The target is a bacterial DUF4258 domain-containing protein.

Target sequence: MTRIIYTVHAKERMAVRGITDQMVHEALEVPDERGIGYGSRTLAYRRFAQGRIKVVYVEEKEQIVVITVMWED

Starting minibinder sequence: PSLSEVESLLDLADYYKNKAIREGLRLSPSTERLAREILSAAISMGVKDKESLEKFIKAIKEKDAAKSFSYAVPLLEELIEMLKRASQ

Here is the predicted structure of the unmutated complex.
């Protein structure tokens, strides 16, 4: 299992926006859609009952670093 | 770029700045691409901080990741301020 690391800003945005660690894990493990954002960023999207989230992350050799998370409509 | 996209770029630049300082990294192909996309946005939106812009360009040419992302931060902060003013 790849380790998931959160930046301080990612945790702050999750808390403010009501997005849980579990939701982020599900979006990264079984995304509805993956994409490429600006630069080399990777995007993972996942629909939940409350809405669709977008996870902005980077992949490293032995870990995924979550940069930010947001609701997307 | 939208405000949220530039805010995400700032978070990413800060992450790579700290990582490069900690690990003594040079720009890789992927981080150089990110830096050049930030540079392109800064030029196209017309940042006023020409000193940081010139240092950013030089650091990218030198493949210096710590300096590149260090100079990217104030440029991205200026872009955020410009986008906030444009939305008001």
């Amino acid at each position: 299992m790849t380790r998931i690391i959160y930046t301080v800003h990612a945790k702050e945005r999750m808390a403010v926006r009501g997005i849980t660690d579990q939701m982020v894990h599900e979006a990264l493990e079984v995304p509805d859609e993956r994409g490429i954002g600006y630069g080399s960023r990777t995007l993972a999207y996942r629909r939940f009952a409350q809405g669709r989230i977008k996870v902005v992350y980077v992949e490293e050799k032995e870990q995924i670093v979550v940069i930010t998370v947001m609701w997307e409509d | 770029p939208s405000l949220s996209e530039v805010e995400s770029l700032l978070d990413l630049a800060d992450y790579y700045k700290n990582k490069a300082i900690r690990e003594g990294l040079r720009l890789s192909p992927s981080t150089e691409r990110l830096a050049r996309e930030i540079l392109s946005a800064a030029i196209s939106m017309g940042v006023k901080d020409k000193e940081s812009l010139e240092k950013f360009i030089k650091a990218i040419k030198e493949k210096d990741a710590a300096k590149s992302f260090s100079y990217a931060v104030p440029l991205l902060e200026e872009l955020i301020e410009m986008l906030k003013r444009a939305s008001q």

All structures and binding effects described here were predicted by computation, and none was measured in an experiment.

## Variant 1: Tyr15 to Arg

The first mutation replaced Tyr15, in the binder's first helix, with Arg. The starting design had no reliable placement on the target, so Tyr15 had no known partners. Computed binding went down. The variant could not be placed reliably either, leaving no contacts to explain the result. The starting design remained the parent, the design on which each mutation was made and against which it was judged.

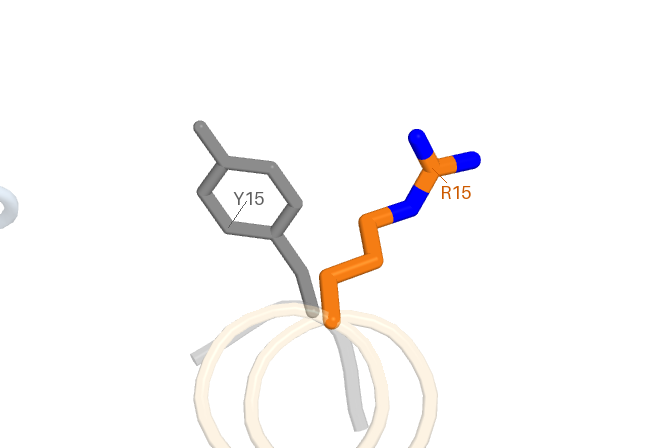
Tyr15 to Arg, with the old binder laid onto the new pose and no target residue near enough to draw; in close-ups, the old side chain is gray, the new one orange and target residues blue. Each close-up shows one of several predicted models, with close polar atoms joined by dashes; the description keeps to bonds found in a majority of the models.

## Variant 2: Ser8 to Glu

Ser8, also in helix 1 and without assignable contacts, became Glu. This variant was predicted to bind far more tightly and became the parent. The binder now had a defined pose, in which Glu8 formed salt bridges with target Arg41 and Lys54 and packed against Arg41, Val56 and Met70. Glutamate probably suited this site because its methylene groups could rest on nonpolar side chains while its carboxylate reached two positive charges.

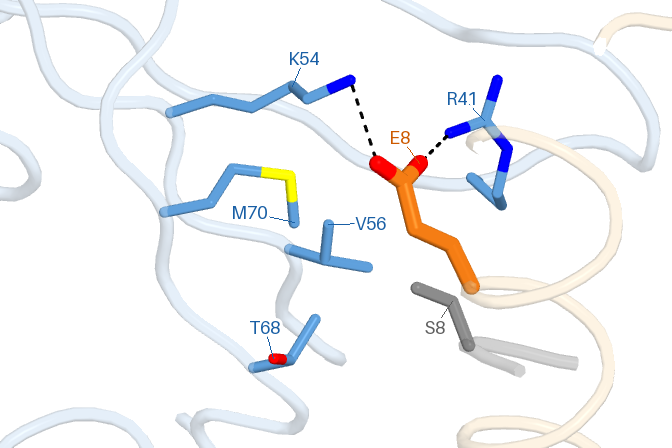
Ser8 to Glu, with target Arg41, Lys54, Val56, Thr68 and Met70.

## Variant 3: Leu9 to Ala

Binder Leu9, which lay against target Tyr38 and Arg41, was shortened to Ala. Computed binding went down, and Leu was kept. Ala9 made no lasting contact with the target. Binder Leu12 picked up Arg41, but binder Ala41 lost its contact with Tyr38. A methyl group seemed too small to cover the surface that leucine had covered.

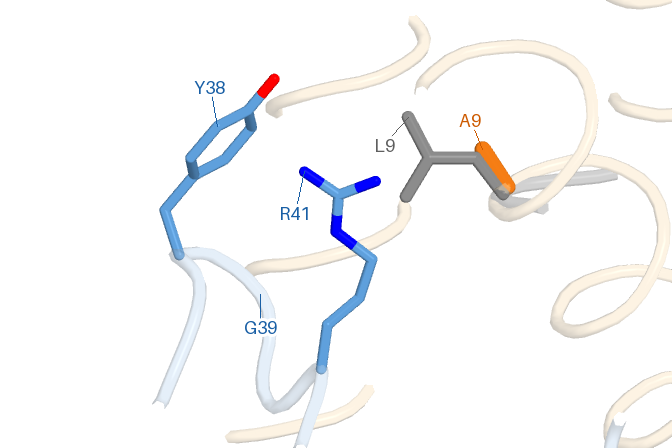
Leu9 to Ala, with target Tyr38, Gly39 and Arg41.

## Variant 4: Ala41 to Met

In helix 2, binder Ala41 rested on target Tyr38 and was changed to Met. The variant was superior by the score and was carried forward. Met41 packed on the same tyrosine, and its long, flexible side chain may have fitted the ring more closely. The gain came despite the loss of binder Asp11's salt bridge to target Arg13 and binder Tyr15's contact with target Thr7.

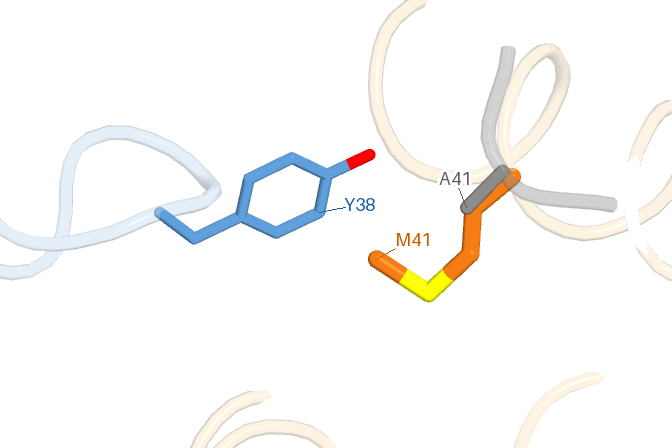
Ala41 to Met, with target Tyr38.

## Variant 5: Leu12 to Met

Leu12, in helix 1, packed against target Ile67 and was replaced with Met. The model predicted weaker binding, so the parent stood. Met12 kept Ile67 and also reached target Arg41, but binder Tyr15 lost its contact with target Val58. Branched leucine may have fitted better here, allowing the tyrosine one turn away to settle on the target.

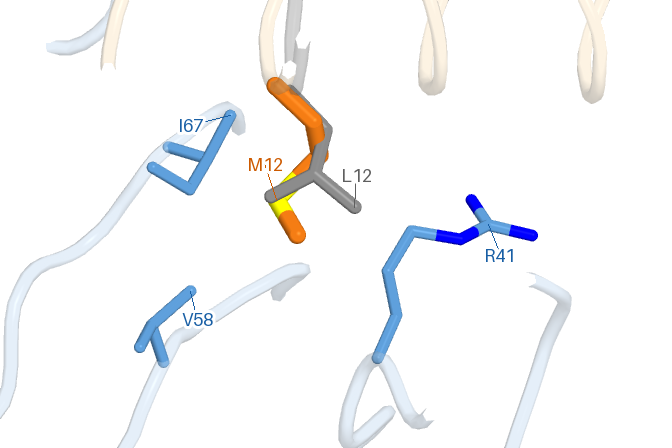
Leu12 to Met, with target Arg41, Val58 and Ile67.

## Variant 6: Tyr16 to Phe

Changing Tyr16 to Phe removed the hydroxyl from a helix 1 residue that touched target Val58. Computed binding fell, and Tyr was retained. Phe16 still touched Val58, and the Asp11 and Tyr15 contacts lost in variant 4 returned. However, binder Glu37 lost its hydrogen bonds to target Ser40. The hydroxyl had no evident target partner, so the local contacts did not explain the preference.

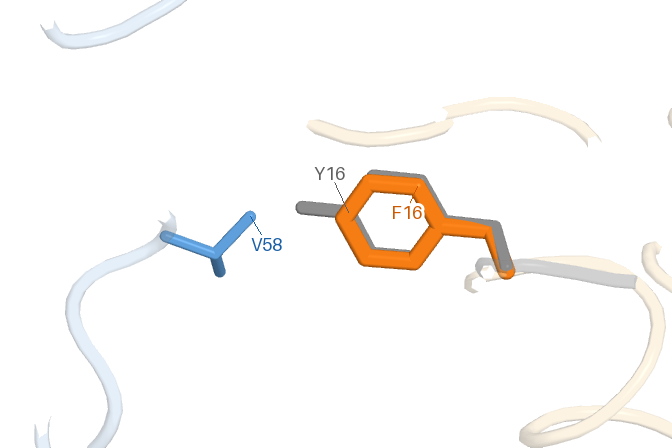
Tyr16 to Phe, with target Val58.

## Variant 7: Tyr16 to Pro

The same Tyr16, lying on target Val58, was next changed to Pro. Predicted binding was far weaker, and the mutation was discarded. The binder no longer had a dependable pose. Proline lacks the amide hydrogen needed for helical hydrogen bonding, so it probably distorted helix 1 as well as removing the aromatic ring.

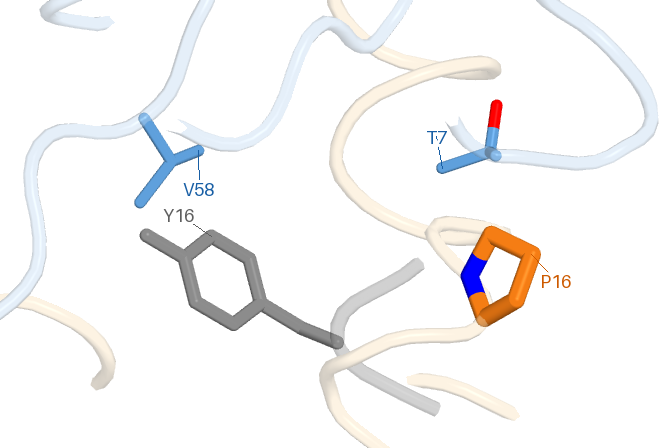
Tyr16 to Pro, with the variant laid onto the parent's pose and target Thr7 and Val58 drawn.

## Variant 8: Glu8 to Gln

Binder Glu8, salt-bridged to target Arg41 and Lys54, became Gln, which is similar in shape but neutral. Computed binding went down sharply, and Glu stayed. Gln8 still packed on Arg41, Val56 and Met70 and formed a hydrogen bond to Arg41, but both salt bridges were gone. With the packing preserved, the result pointed to the negative charge as the key feature of this position.

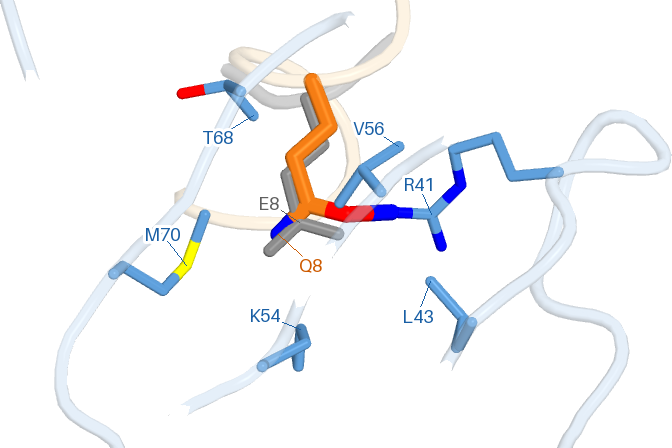
Glu8 to Gln, with target Arg41, Leu43, Lys54, Val56, Thr68 and Met70.

## Variant 9: Glu8 to Thr and Leu34 to Ile

Two mutations came together: Glu8, the partner of target Arg41 and Lys54, became Thr, and Leu34, which lay on target Gly39 from helix 2, became Ile. The pair was far inferior by the score, and neither was kept. Thr8 touched target Val56 and Thr68 without forming salt bridges, while Ile34 only grazed Tyr38. Binder Glu37 gained contact with Tyr38, but binder Glu5 and Leu9 both lost Arg41. Losing the charge was a plausible cause, given variant 8, although the two effects could not be separated.

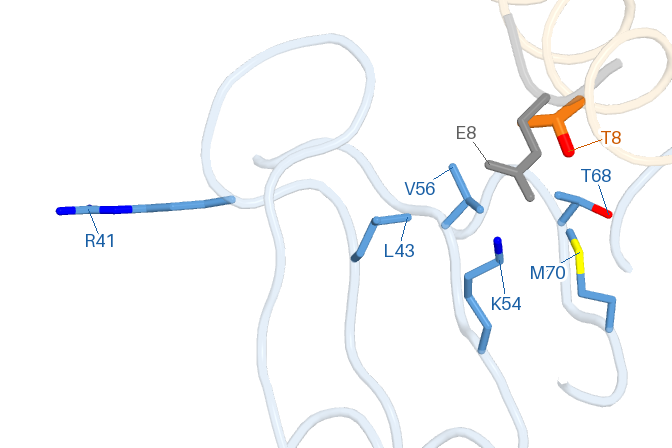
Glu8 to Thr, with target Arg41, Leu43, Lys54, Val56, Thr68 and Met70.

## Variant 10: Glu37 to Ala and Ile57 to Lys

Glu37, in helix 2, touched target Gly39 and hydrogen-bonded to Ser40, including its backbone. It became Ala, while Ile57, in helix 3 and without steady target contact, became Lys. Computed binding went up, and both mutations entered the parent. Ala37 packed on target Tyr38 and hydrogen-bonded to it through the binder's backbone, and binder Leu12 gained contact with target Arg41. Lys57 stayed clear of the target. The smaller residue at 37 may have let helix 2 approach Tyr38, but neither mutation was tested alone.

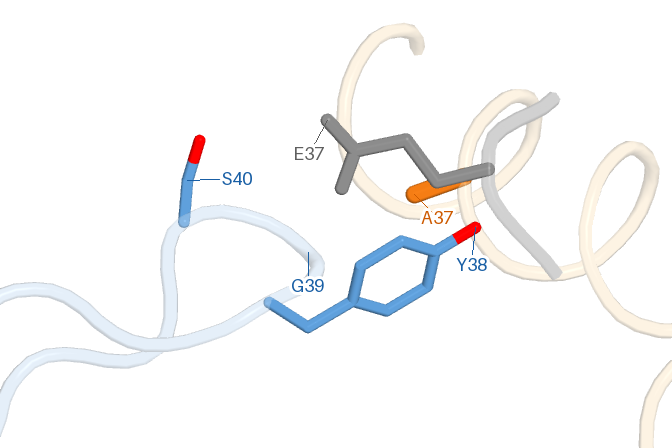
Glu37 to Ala, with target Tyr38, Gly39 and Ser40.

## Variant 11: Met41 to Ile

Binder Met41, packed against target Tyr38, was exchanged for Ile. This variant was predicted to bind more weakly and was set aside. Ile41 made no consistent target contact, and binder Leu9 also lost Tyr38. Since even Ala had touched the tyrosine, length alone was an unlikely explanation. Isoleucine branches next to the backbone, and that shape may have fitted poorly.

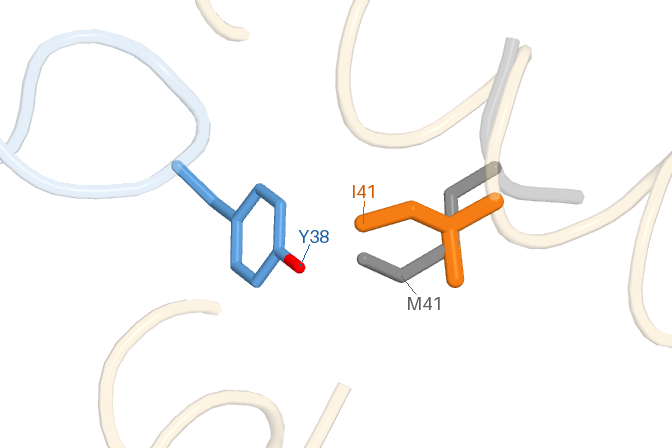
Met41 to Ile, with target Tyr38.

## Variant 12: Ser40 to Lys

Binder Ser40, in helix 2, only brushed target Tyr38 and was mutated to Lys. Computed binding was essentially unchanged, and the parent was retained. Lys40 made equally marginal contact, suggesting an edge position where added length and charge found little to interact with.

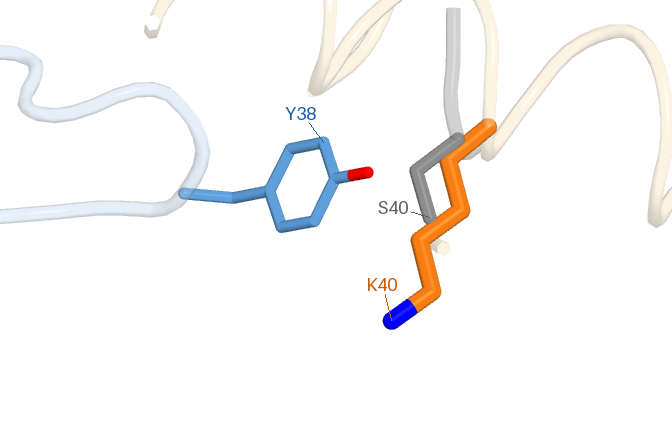
Ser40 to Lys, with target Tyr38.

## Variant 13: Leu9 to Phe

Binder Leu9, in contact with target Tyr38 and Arg41, was enlarged to Phe. The two designs were about level by the score, so Leu stayed. Phe9 packed on Tyr38 alone, and binder Glu5 and Glu8 lost contacts with Arg41. In exchange, binder Glu7 packed on target Arg13 and formed a salt bridge with Arg17, while binder Asp11 hydrogen-bonded to target Thr68. These gains and losses may have cancelled out.

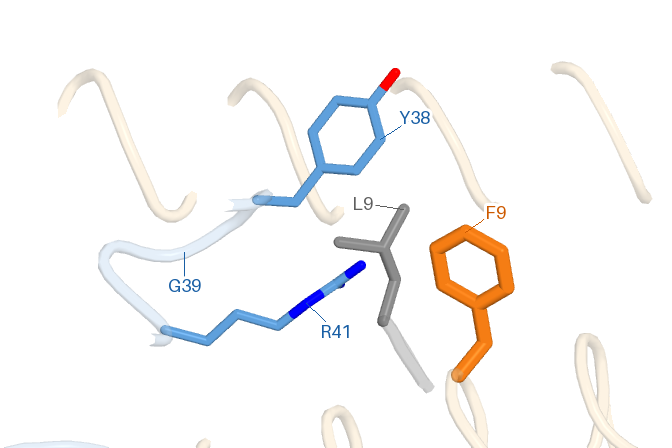
Leu9 to Phe, with target Tyr38, Gly39 and Arg41.

## Variant 14: Asp11 to Ala

Asp11, in helix 1, had only faint contact with target Arg13, Ile67 and Thr68 and was changed to Ala. Tighter binding was predicted, making this the new parent. Ala11 merely skimmed target His9 and Ile67, so new contacts did not account for the gain. Alanine favors helices more than aspartate does, and it may also have avoided the cost of partly burying a poorly paired charge.

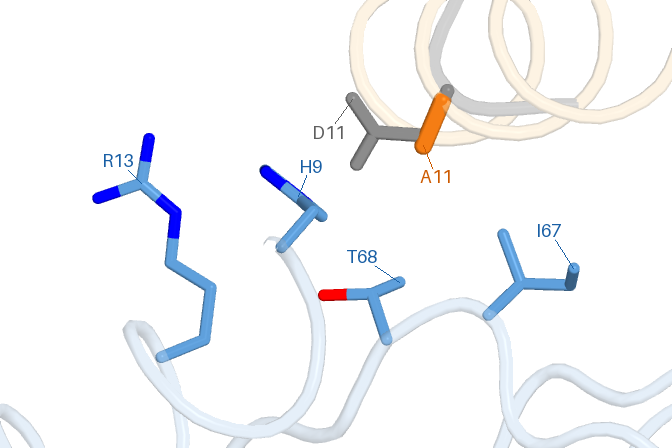
Asp11 to Ala, with target His9, Arg13, Ile67 and Thr68.

## Variant 15: Ala11 to Phe

Binder Ala11, just within reach of target His9 and Ile67, was replaced with Phe. Computed binding went down, and Ala was kept. The ring packed on target His9, Arg13 and Thr68, so added contact did not bring a better prediction. A bulky hydrophobic group may have crowded this largely polar patch.

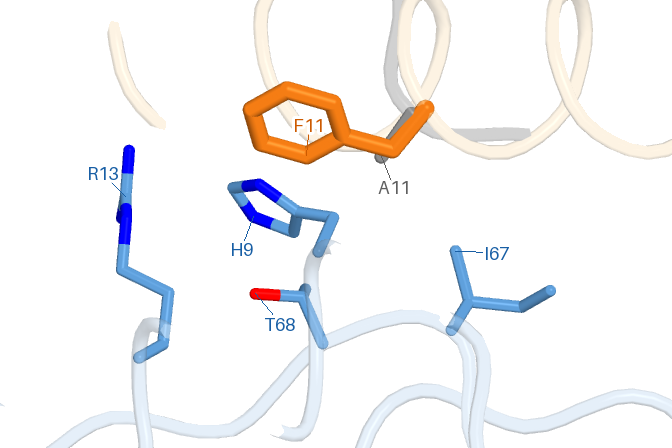
Ala11 to Phe, with target His9, Arg13, Ile67 and Thr68.

## Variant 16: Leu9 to Ala

Binder Leu9, still against target Tyr38 and Arg41, was changed to Ala in the current parent. This time the variant was predicted to bind far more weakly, and it was again rejected. Ala9 touched only Tyr38, as binder Leu34 now did too. Binder Glu5 lost its salt bridge to Arg41, Glu8 lost its packing on that arginine, and Ala37 lost its backbone hydrogen bond to Tyr38. Leucine probably steadied both target residues for their other partners.

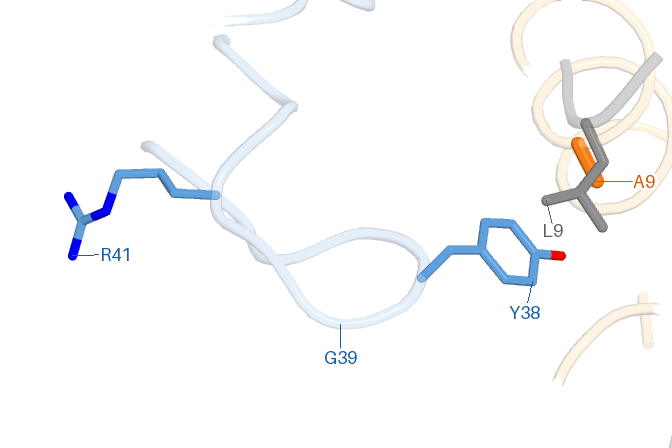
Leu9 to Ala, with target Tyr38, Gly39 and Arg41.

## The resulting design

Variant 14 was the best design overall, carrying Ser8 to Glu, Asp11 to Ala, Glu37 to Ala, Ala41 to Met and Ile57 to Lys. It had a confidently modelled interface and was predicted to bind far more tightly than the starting design.

Final sequence: PSLSEVEELLALADYYKNKAIREGLRLSPSTERLARAILSMAISMGVKDKESLEKFKKAIKEKDAAKSFSYAVPLLEELIEMLKRASQ

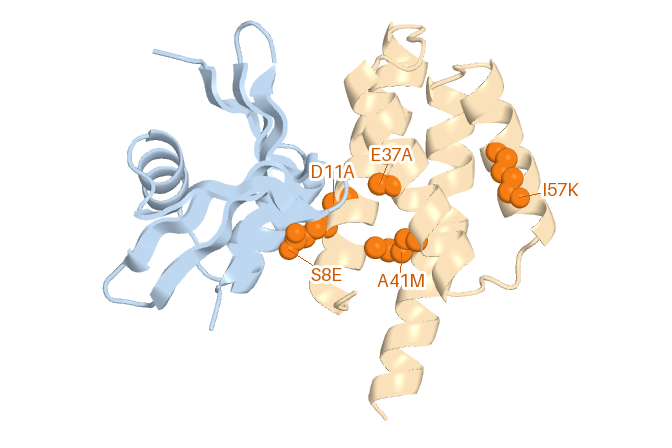
The final complex, with the target pale blue, the binder pale orange and the side chains that differ from the start shown as orange spheres.

## What the predictions favored

Above all, the predictions favored a negative charge at binder position 8, where Glu paired with target Arg41 and Lys54. Beside it, position 9 needed a large hydrophobic side chain against target Tyr38, with Leu and Phe doing about equally well. Further along helix 1, Leu was preferred at 12, on target Ile67, and Tyr at 16, on Val58. Binder Tyr15 covered target Thr7, Val58, Val65 and Ile67 and hydrogen-bonded to Glu60, though its only replacement came before there was a reliable pose. Binder Glu5 and Lys19 added salt bridges to target Arg41 and Glu60, respectively, but were never varied.

Helix 2 met target Tyr38 and Gly39 through Leu34, Ala37 and Met41. Methionine was the favored residue at 41, whereas the case for Ala37 rested on a double mutation. At the margins, position 11 did best with small, neutral Ala, and position 40 accepted Ser or Lys.

The predictions argued against neutralizing binder position 8, shrinking 9, placing Phe at 11, Met at 12 or Ile at 41, and replacing Tyr16 with Phe or, especially, Pro.